# Antibody mutants against a Leptospira meyeri thioredoxin family protein

The target is a thioredoxin family protein from Leptospira meyeri, or possibly one domain of it.

Target sequence: MGIAKDSNRKLIVVFGADWCPDCRALDGIFREPELKALLKENFILFKVDVGRFDKNLSLNEKLGDPIHNGIPALVVIEPTGKILTSTKGGEFSNASKMTKEQVLEYLYRL

Starting antibody Fv, numbered sequentially along each chain: VH: QVQLVQSGAEVKKPGSSVKVSCKASGGSFSDYDYSWVRQAPGQGLEWMGGIILIDDTTNYAQKFQGRVTITADESTSTAYMELSSLRSEDTAVYYCARTDEENYYPFLAAIWGQGTMVTVSS VL: DIQMTQSPSTLSASVGDRVTITCRASQSTYGLLAWYQQKPGKAPKLLIYKISNLQSGVPSRFSGSGSGTEFTLTISSLQPDDFATYYCQQYAVIPLTFGGGTKVEIK

Computed backbone of the complex, before any changes:
Amino acid sequence: MGIAKDSNRKLIVVFGADWCPDCRALDGIFREPELKALLKENFILFKVDVGRFDKNLSLNEKLGDPIHNGIPALVVIEPTGKILTSTKGGEFSNASKMTKEQVLEYLYRL
Amino acid sequence: QVQLVQSGAEVKKPGSSVKVSCKASGGSFSDYDYSWVRQAPGQGLEWMGGIILIDDTTNYAQKFQGRVTITADESTSTAYMELSSLRSEDTAVYYCARTDEENYYPFLAAIWGQGTMVTVSS
Amino acid sequence: DIQMTQSPSTLSASVGDRVTITCRASQSTYGLLAWYQQKPGKAPKLLIYKISNLQSGVPSRFSGSGSGTEFTLTISSLQPDDFATYYCQQYAVIPLTFGGGTKVEIK
């Protein structure tokens, strides 16, 4: 939260786990040059490890249970601290089947 | 193709123990999670526990905690399940199962052994 | 523990029928919901993982859907090979738990 206030950028909180293939796929897409530049310029990215659904569950609950329908899950928080959106519906739970263009489209809407 | 071949059927007396083996062939043995699932005659499936070989972590269903021991021997590519203090209600087919090679998810049972019938009777 | 409730327990159907089986979880499975097929005397066979992902080698007439705590397995056009017992399973939270099964029988 403090980091987002300093830069006036929106915070993206990504809930995931190391074992999760879709989480690794989303990470890979975020590292592609176009996405990396967009994220660096407009957002602060913060990753939260949920382990085997046994870690950081209190933060998950506090942010509205974004992992309800799977991981990876994203919560976007405005510089003010207000939650802008959440992928609670499982929108990224099959990220290994998503294209770079689909992820860009999502980010542009924020 | 990976195959899981289990030890043969056993008849046991109440109060004794049984140790069922599950030999894996093909691929790396230590890269996968192995689970044990049992099925009493005419009943559904019941997960007993499993082992994550890459970090040597075991997990047991609370119902079996204290009676079940799951181990592995990497030199023989064999997983084991030992159930002690047997009762007649432990009569079941015991399956071992393994995670998928390409689509890994913790304890997701993609490959199954043929099953081992354990009969507990006096 | 997450309790998994399947319905119906038994279903009679004819070849060509559309078959729907439901599964309810007592709490969120975080999207880690699988379906298995089991024939008498055989080990279970994984059909679907992560709610809707078809396992390799499984016919496309099988599909899965659902979210949160309610899930459905659908067979679009039942074939003779599909008469079996079907189980849902959550694999998110230990202990892993199965539904009670749905036996699909010939009508």

Every structure and binding outcome described here is a computational prediction rather than a measurement.

## 1. Light-chain G31E

Light-chain Gly31, in CDR-L1, only grazes target His68, Asn69 and Gly70. Its mutation to glutamate is computed to be unfavorable, so the starting design remains the baseline. Glu31 rests against target Asn69 and Gly70 and hydrogen-bonds to Ser93, but light-chain Asn53 loses its bond to target Asn94. The added side chain may disturb the neighboring fit.

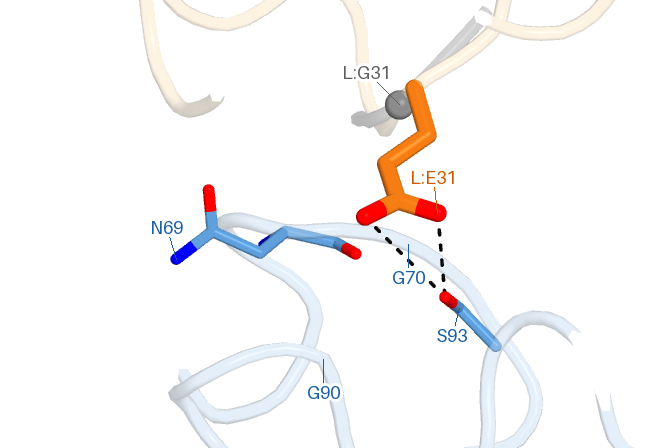
Light-chain G31E near target Asn69, Gly70 and Ser93, with the old side chain gray, the new one orange and target residues blue. Dashes in these pictures mark polar contacts in a single prediction; the text goes by what most predictions agree on, which may be fewer bonds.

## 2. Light-chain Y30N and N53Y

Light-chain Tyr30 (CDR-L1) packs against target Phe53 and Ile67, while light-chain Asn53 (CDR-L2) hydrogen-bonds to target Asn94 and Lys97. With both replaced, predicted affinity falls sharply. No reliable binding arrangement emerges, and either the lost ring or the bulkier residue at 53 could be responsible.

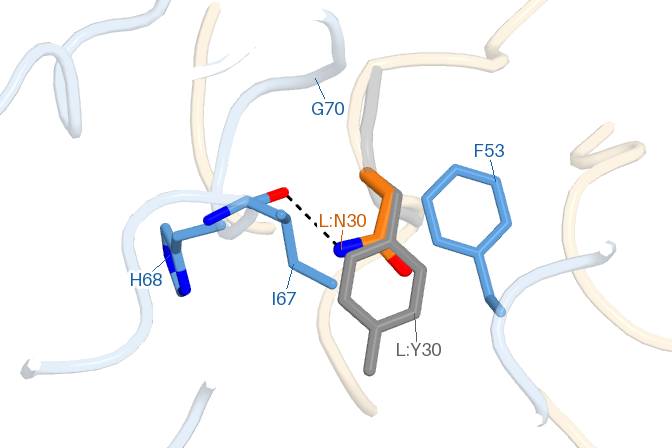
Light-chain Y30N with target Phe53, Ile67, His68 and Gly70.

## 3. Heavy-chain Y105L

Heavy-chain Tyr105, in CDR-H3, lies against target Pro21. Leucine leaves predicted affinity essentially unchanged and is not kept. It merely brushes target Trp19, suggesting that the ring's contact with Pro21 is dispensable in this baseline.

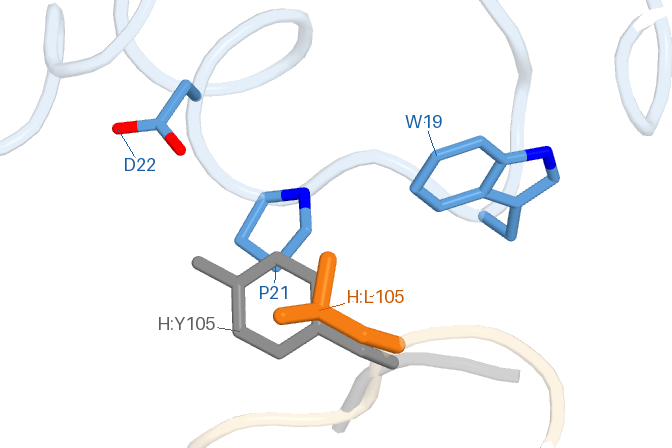
Heavy-chain Y105L beside target Trp19, Pro21 and Asp22.

## 4. Heavy-chain Y104E

Heavy-chain Tyr104, also in CDR-H3, hydrogen-bonds to target Arg52. The mutation is computed to be neutral, and tyrosine stays. Glu104 forms a salt bridge with target Arg24 instead, while heavy-chain Ile52 loses its packing against target Arg52. The gain and the losses may cancel.

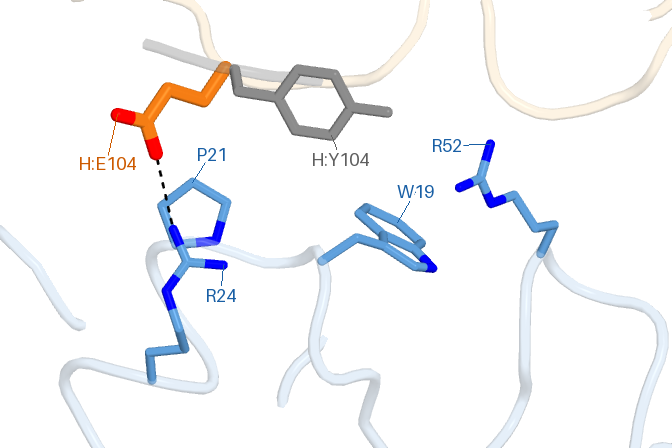
Heavy-chain Y104E with target Trp19, Pro21, Arg24 and Arg52.

## 5. Heavy-chain Y105W

Tryptophan replaces heavy-chain Tyr105, the residue resting on target Pro21. Predicted affinity falls. The larger ring covers target Trp19, Cys20 and Pro21, but heavy-chain Ile52 no longer packs against target Arg52. Accommodating it may shift the heavy chain at a cost.

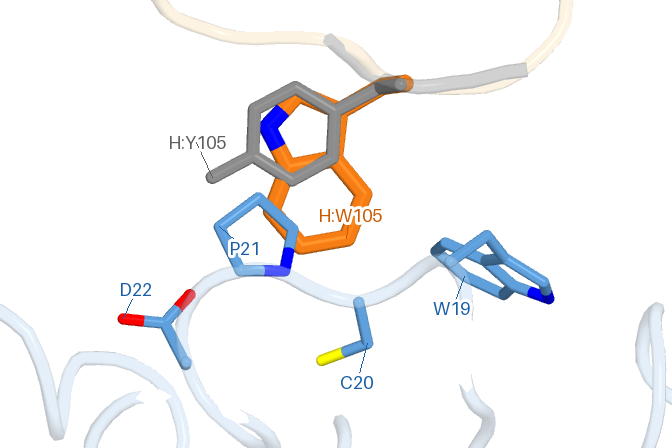
Heavy-chain Y105W beside target Trp19, Cys20 and Pro21.

## 6. Light-chain A92E

Light-chain Ala92, in CDR-L3, sits against target Phe53. Glutamate here is computed to be strongly unfavorable, and the complex cannot be modelled with confidence. A long, charged side chain probably fits poorly so close to the phenyl ring, where it would have to shed water.

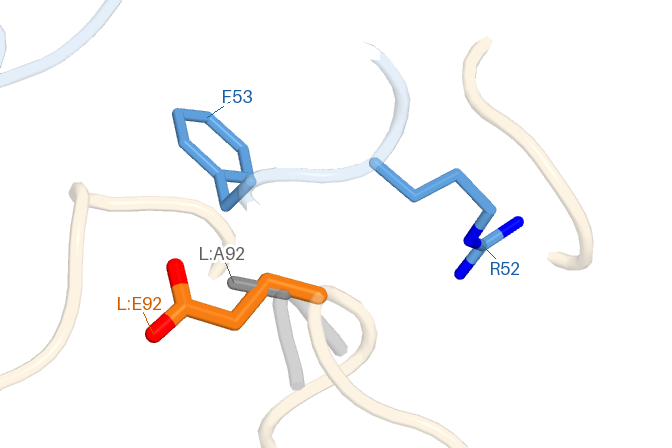
Light-chain A92E near target Arg52 and Phe53.

## 7. Light-chain S28G

Light-chain Ser28, in CDR-L1, hydrogen-bonds to the backbone of target His68. Predicted affinity holds about level with glycine, and the baseline stands. Gly28 makes no lasting contact with the target, so the serine's bond appears to be worth little.

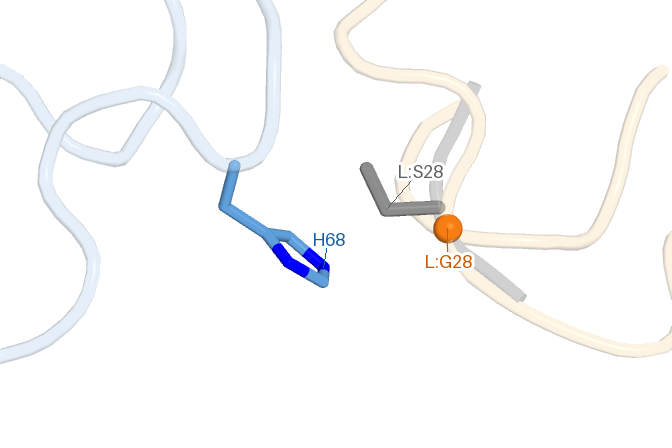
Light-chain S28G next to target His68.

## 8. Light-chain S28R and A92S

This mutant changes both light-chain Ser28, bonded to the target His68 backbone, and light-chain Ala92, which contacts target Phe53. Predicted affinity rises, and the pair enters the baseline. Arg28 forms salt bridges with target Glu61 and Asp65 and packs against Asp65 and His68, while Ser92 only skims target Arg52 and Phe53. A long cation reaching an acidic patch is a plausible explanation, though neither mutation is tested alone.

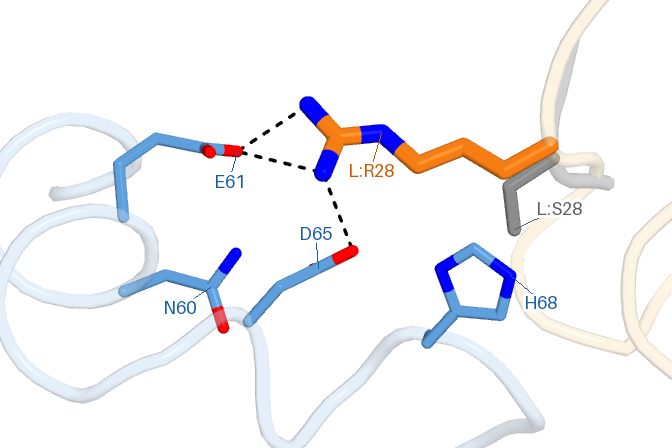
Light-chain S28R with target Glu61, Asp65 and His68.

## 9. Heavy-chain I52P

Heavy-chain Ile52, in CDR-H2, leans on target Arg52. Proline makes no appreciable difference to predicted affinity and is not adopted. It hardly reaches the arginine, which suggests that this packing contributes little.

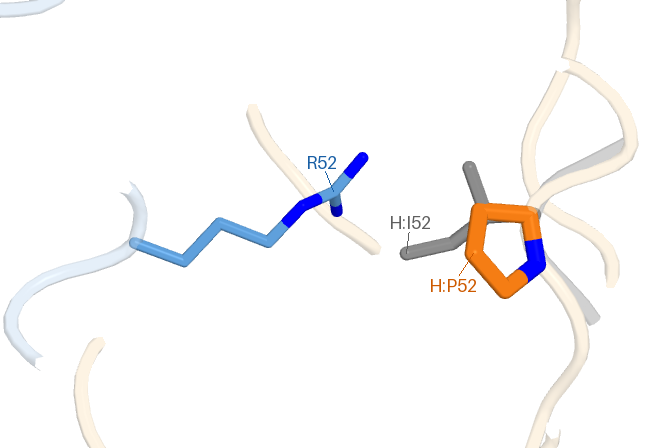
Heavy-chain I52P beside target Arg52.

## 10. Light-chain L32Q

Light-chain Leu32, in CDR-L1, packs against target Phe53. Glutamine is computed to be favorable and joins the baseline. It packs against the same ring, so the contacts do not explain the gain. A neutral amide may suit a partly exposed position better than a purely hydrophobic side chain.

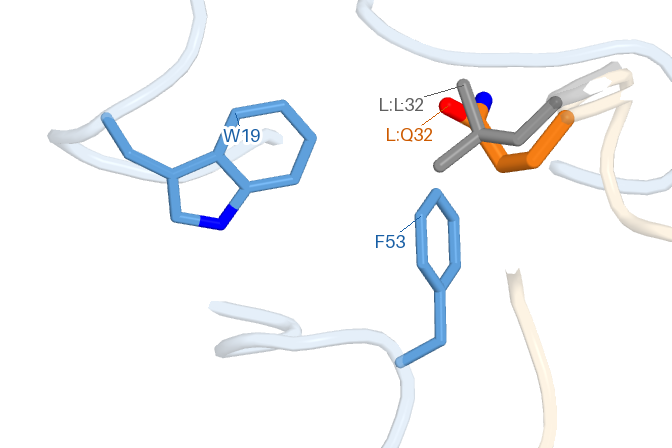
Light-chain L32Q with target Trp19 and Phe53.

## 11. Heavy-chain N103Y

Heavy-chain Asn103, in CDR-H3, has no persistent contact with the target. With tyrosine in its place, predicted affinity falls. The new ring just grazes target Pro21, and heavy-chain Tyr105 gains a hydrogen bond to target Asp22. Neither accounts for the decline, which might arise within the loop itself.

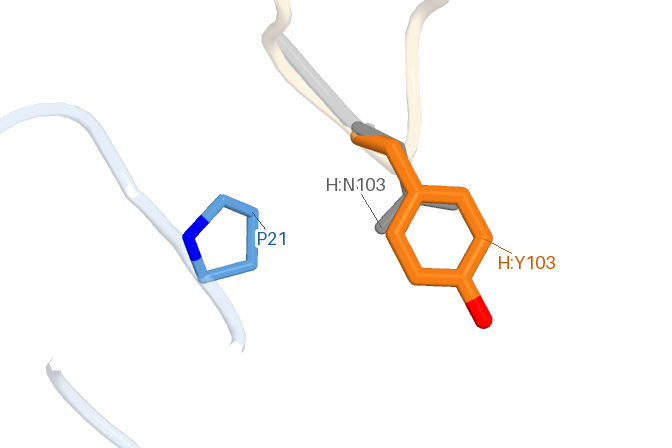
Heavy-chain N103Y near target Pro21.

## 12. Light-chain Q32R and N53S

Light-chain Gln32 rests on target Phe53, and light-chain Asn53 bonds to target Asn94 and Lys97. The double mutation is computed to be highly unfavorable. Arg32 packs against target Trp19 and Phe53, while Ser53 gives up the hydrogen bonds and scarcely meets Asn94. On the heavy chain, Asp55 loses a salt bridge to target Arg52, and Tyr105 leaves target Pro21. Crowding by arginine, the shortened reach of serine, or both may be at fault.

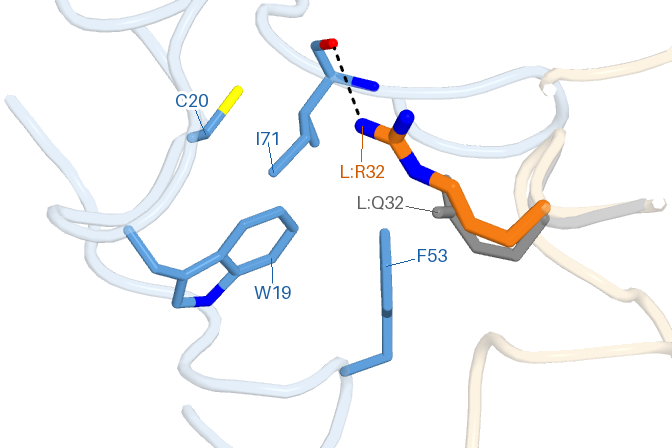
Light-chain Q32R with target Trp19, Cys20, Phe53 and Ile71.

## 13. Heavy-chain I52T

Threonine takes the place of heavy-chain Ile52, which packs against target Arg52. The computed effect is negligible, so isoleucine remains. Like proline, threonine makes only glancing contact, again suggesting that this position tolerates smaller residues.

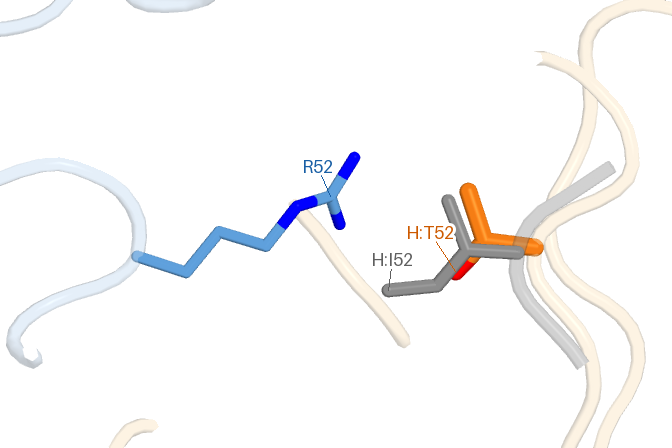
Heavy-chain I52T beside target Arg52.

## 14. Light-chain S92G

Light-chain Ser92 lightly touches target Arg52 and Phe53. On mutation to glycine, predicted affinity rises, making this mutant the baseline. Gly92 has the same faint contacts, and light-chain Arg28 stops packing against target Asp65 while keeping its salt bridges. The contacts offer no clear reason, but extra room or backbone freedom near target Phe53 would also fit the glutamate result.

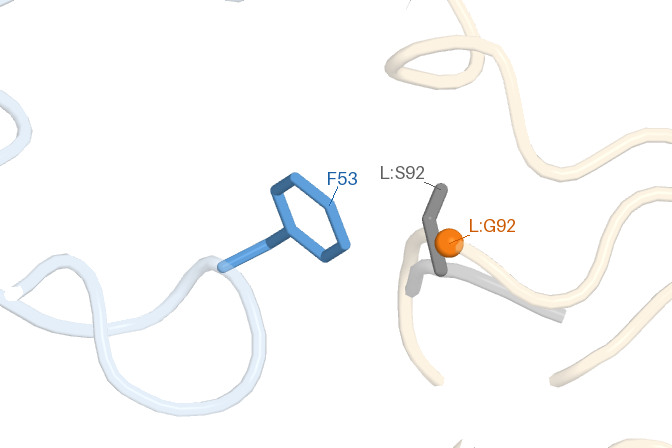
Light-chain S92G next to target Phe53.

## 15. Light-chain N53H

Light-chain Asn53 hydrogen-bonds to target Asn94 and Lys97. Histidine is computed to be unfavorable. It keeps the bond to Asn94 but not to Lys97, so the asparagine amide seems better shaped to serve both partners.

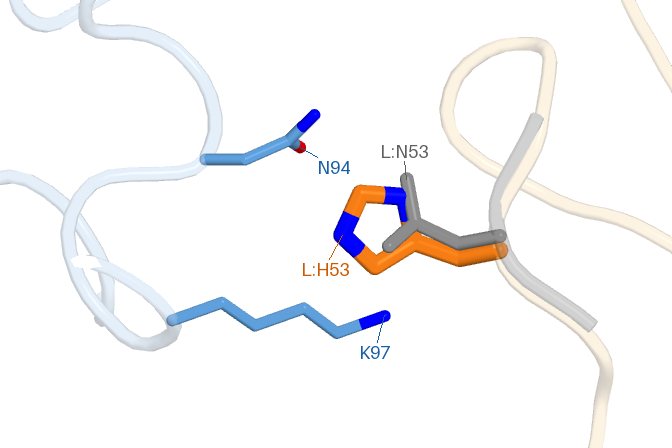
Light-chain N53H with target Asn94 and Lys97.

## 16. Heavy-chain I52L and light-chain Y30V

Heavy-chain Ile52 contacts target Arg52. Light-chain Tyr30 packs against target Phe53 and Ile67, and its backbone hydrogen-bonds to those of target His68 and Gly70. Predicted affinity falls steeply when both are mutated. Leu52 and Val30 keep the same packing partners, but the backbone bond to His68 disappears. Since heavy-chain position 52 tolerates other changes, Y30V is the likelier cause, although it is not isolated here.

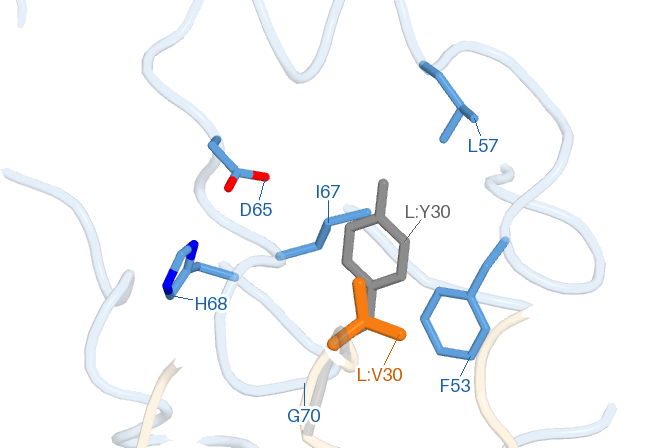
Light-chain Y30V with target Phe53, Ile67, His68 and Gly70.

## 17. Light-chain Y30R

Light-chain Tyr30, with its packing on target Phe53 and Ile67 and backbone bonds to His68 and Gly70, now changes alone. The mutation is computed to be strongly unfavorable. Arg30 retains those contacts except the bond to His68. Elsewhere, heavy-chain Tyr105 gains a hydrogen bond to target Asp22, and light-chain Arg28 again packs against target Asp65. These gains do not compensate, perhaps because the tyrosine ring both fills a hydrophobic site and aligns the backbone.

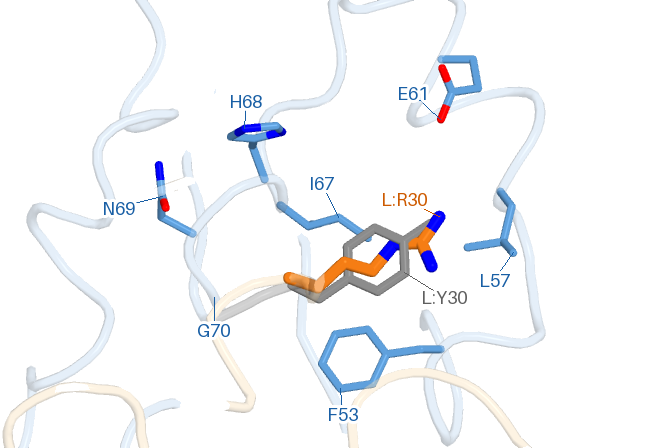
Light-chain Y30R with target Phe53, Ile67, His68 and Gly70.

## 18. Heavy-chain Y105F

In the current baseline, heavy-chain Tyr105 packs against target Trp19 and Pro21. Phenylalanine brings a large fall in predicted affinity. Its ring keeps Trp19 but exchanges Pro21 for target Phe53. This shift may matter, yet leucine also lacks the hydroxyl and the Pro21 contact and is neutral in the starting design, so the cause remains uncertain.

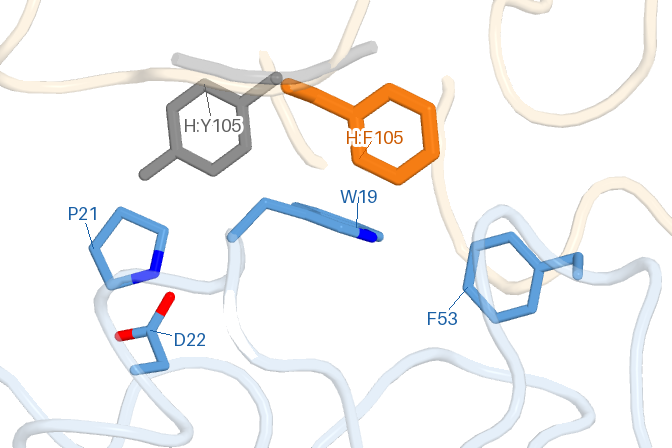
Heavy-chain Y105F with target Trp19, Pro21, Asp22 and Phe53.

## The final design and what the target favors

The best design is mutant 14, whose predicted affinity is far above that of the start and whose interface is modelled with confidence. Relative to the start, it carries light-chain S28R, L32Q and A92G.

Final sequence: VH: QVQLVQSGAEVKKPGSSVKVSCKASGGSFSDYDYSWVRQAPGQGLEWMGGIILIDDTTNYAQKFQGRVTITADESTSTAYMELSSLRSEDTAVYYCARTDEENYYPFLAAIWGQGTMVTVSS VL: DIQMTQSPSTLSASVGDRVTITCRASQRTYGQLAWYQQKPGKAPKLLIYKISNLQSGVPSRFSGSGSGTEFTLTISSLQPDDFATYYCQQYGVIPLTFGGGTKVEIK

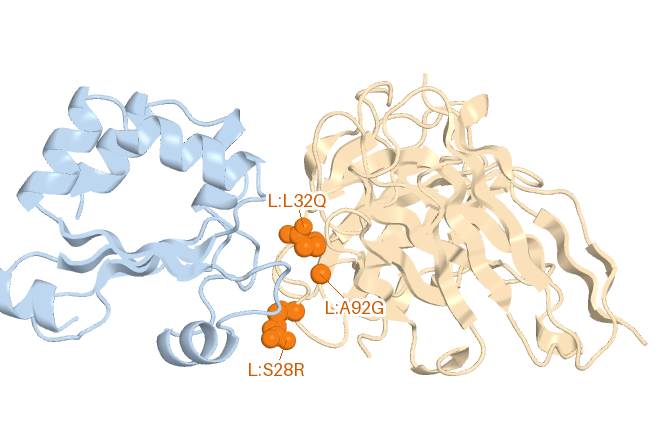
The final complex, with the target pale blue, the binder pale orange and side chains that differ from the start as orange spheres.

The predictions favor a light chain fitted closely around target Phe53: tyrosine at 30, also contacting Ile67 and the His68 and Gly70 backbone, a neutral glutamine at 32, and glycine at 92. Arginine at light-chain 28 complements target Glu61 and Asp65, though its benefit is seen only alongside A92S. Light-chain 53 prefers asparagine, bonding to target Asn94 and Lys97. Light-chain Lys50, pairing with target Asp22, Ser93 and Asn94, and framework Gly68, bonding to target Asn69, also contribute contacts but are untested.

On the heavy chain, Tyr104, Tyr105 and Pro106 cover target Trp19, Pro21 and Arg52, and Asp55 pairs with that arginine. Heavy-chain 52 tolerates smaller residues and 104 accepts glutamate, while tyrosine is the safest choice at 105.

The predictions argue against replacing light-chain Tyr30 or Asn53, placing glutamate at light-chain 31 or 92, and putting tyrosine at heavy-chain 103 or tryptophan or phenylalanine at heavy-chain 105. Added contacts alone are a poor guide to predicted affinity on this surface.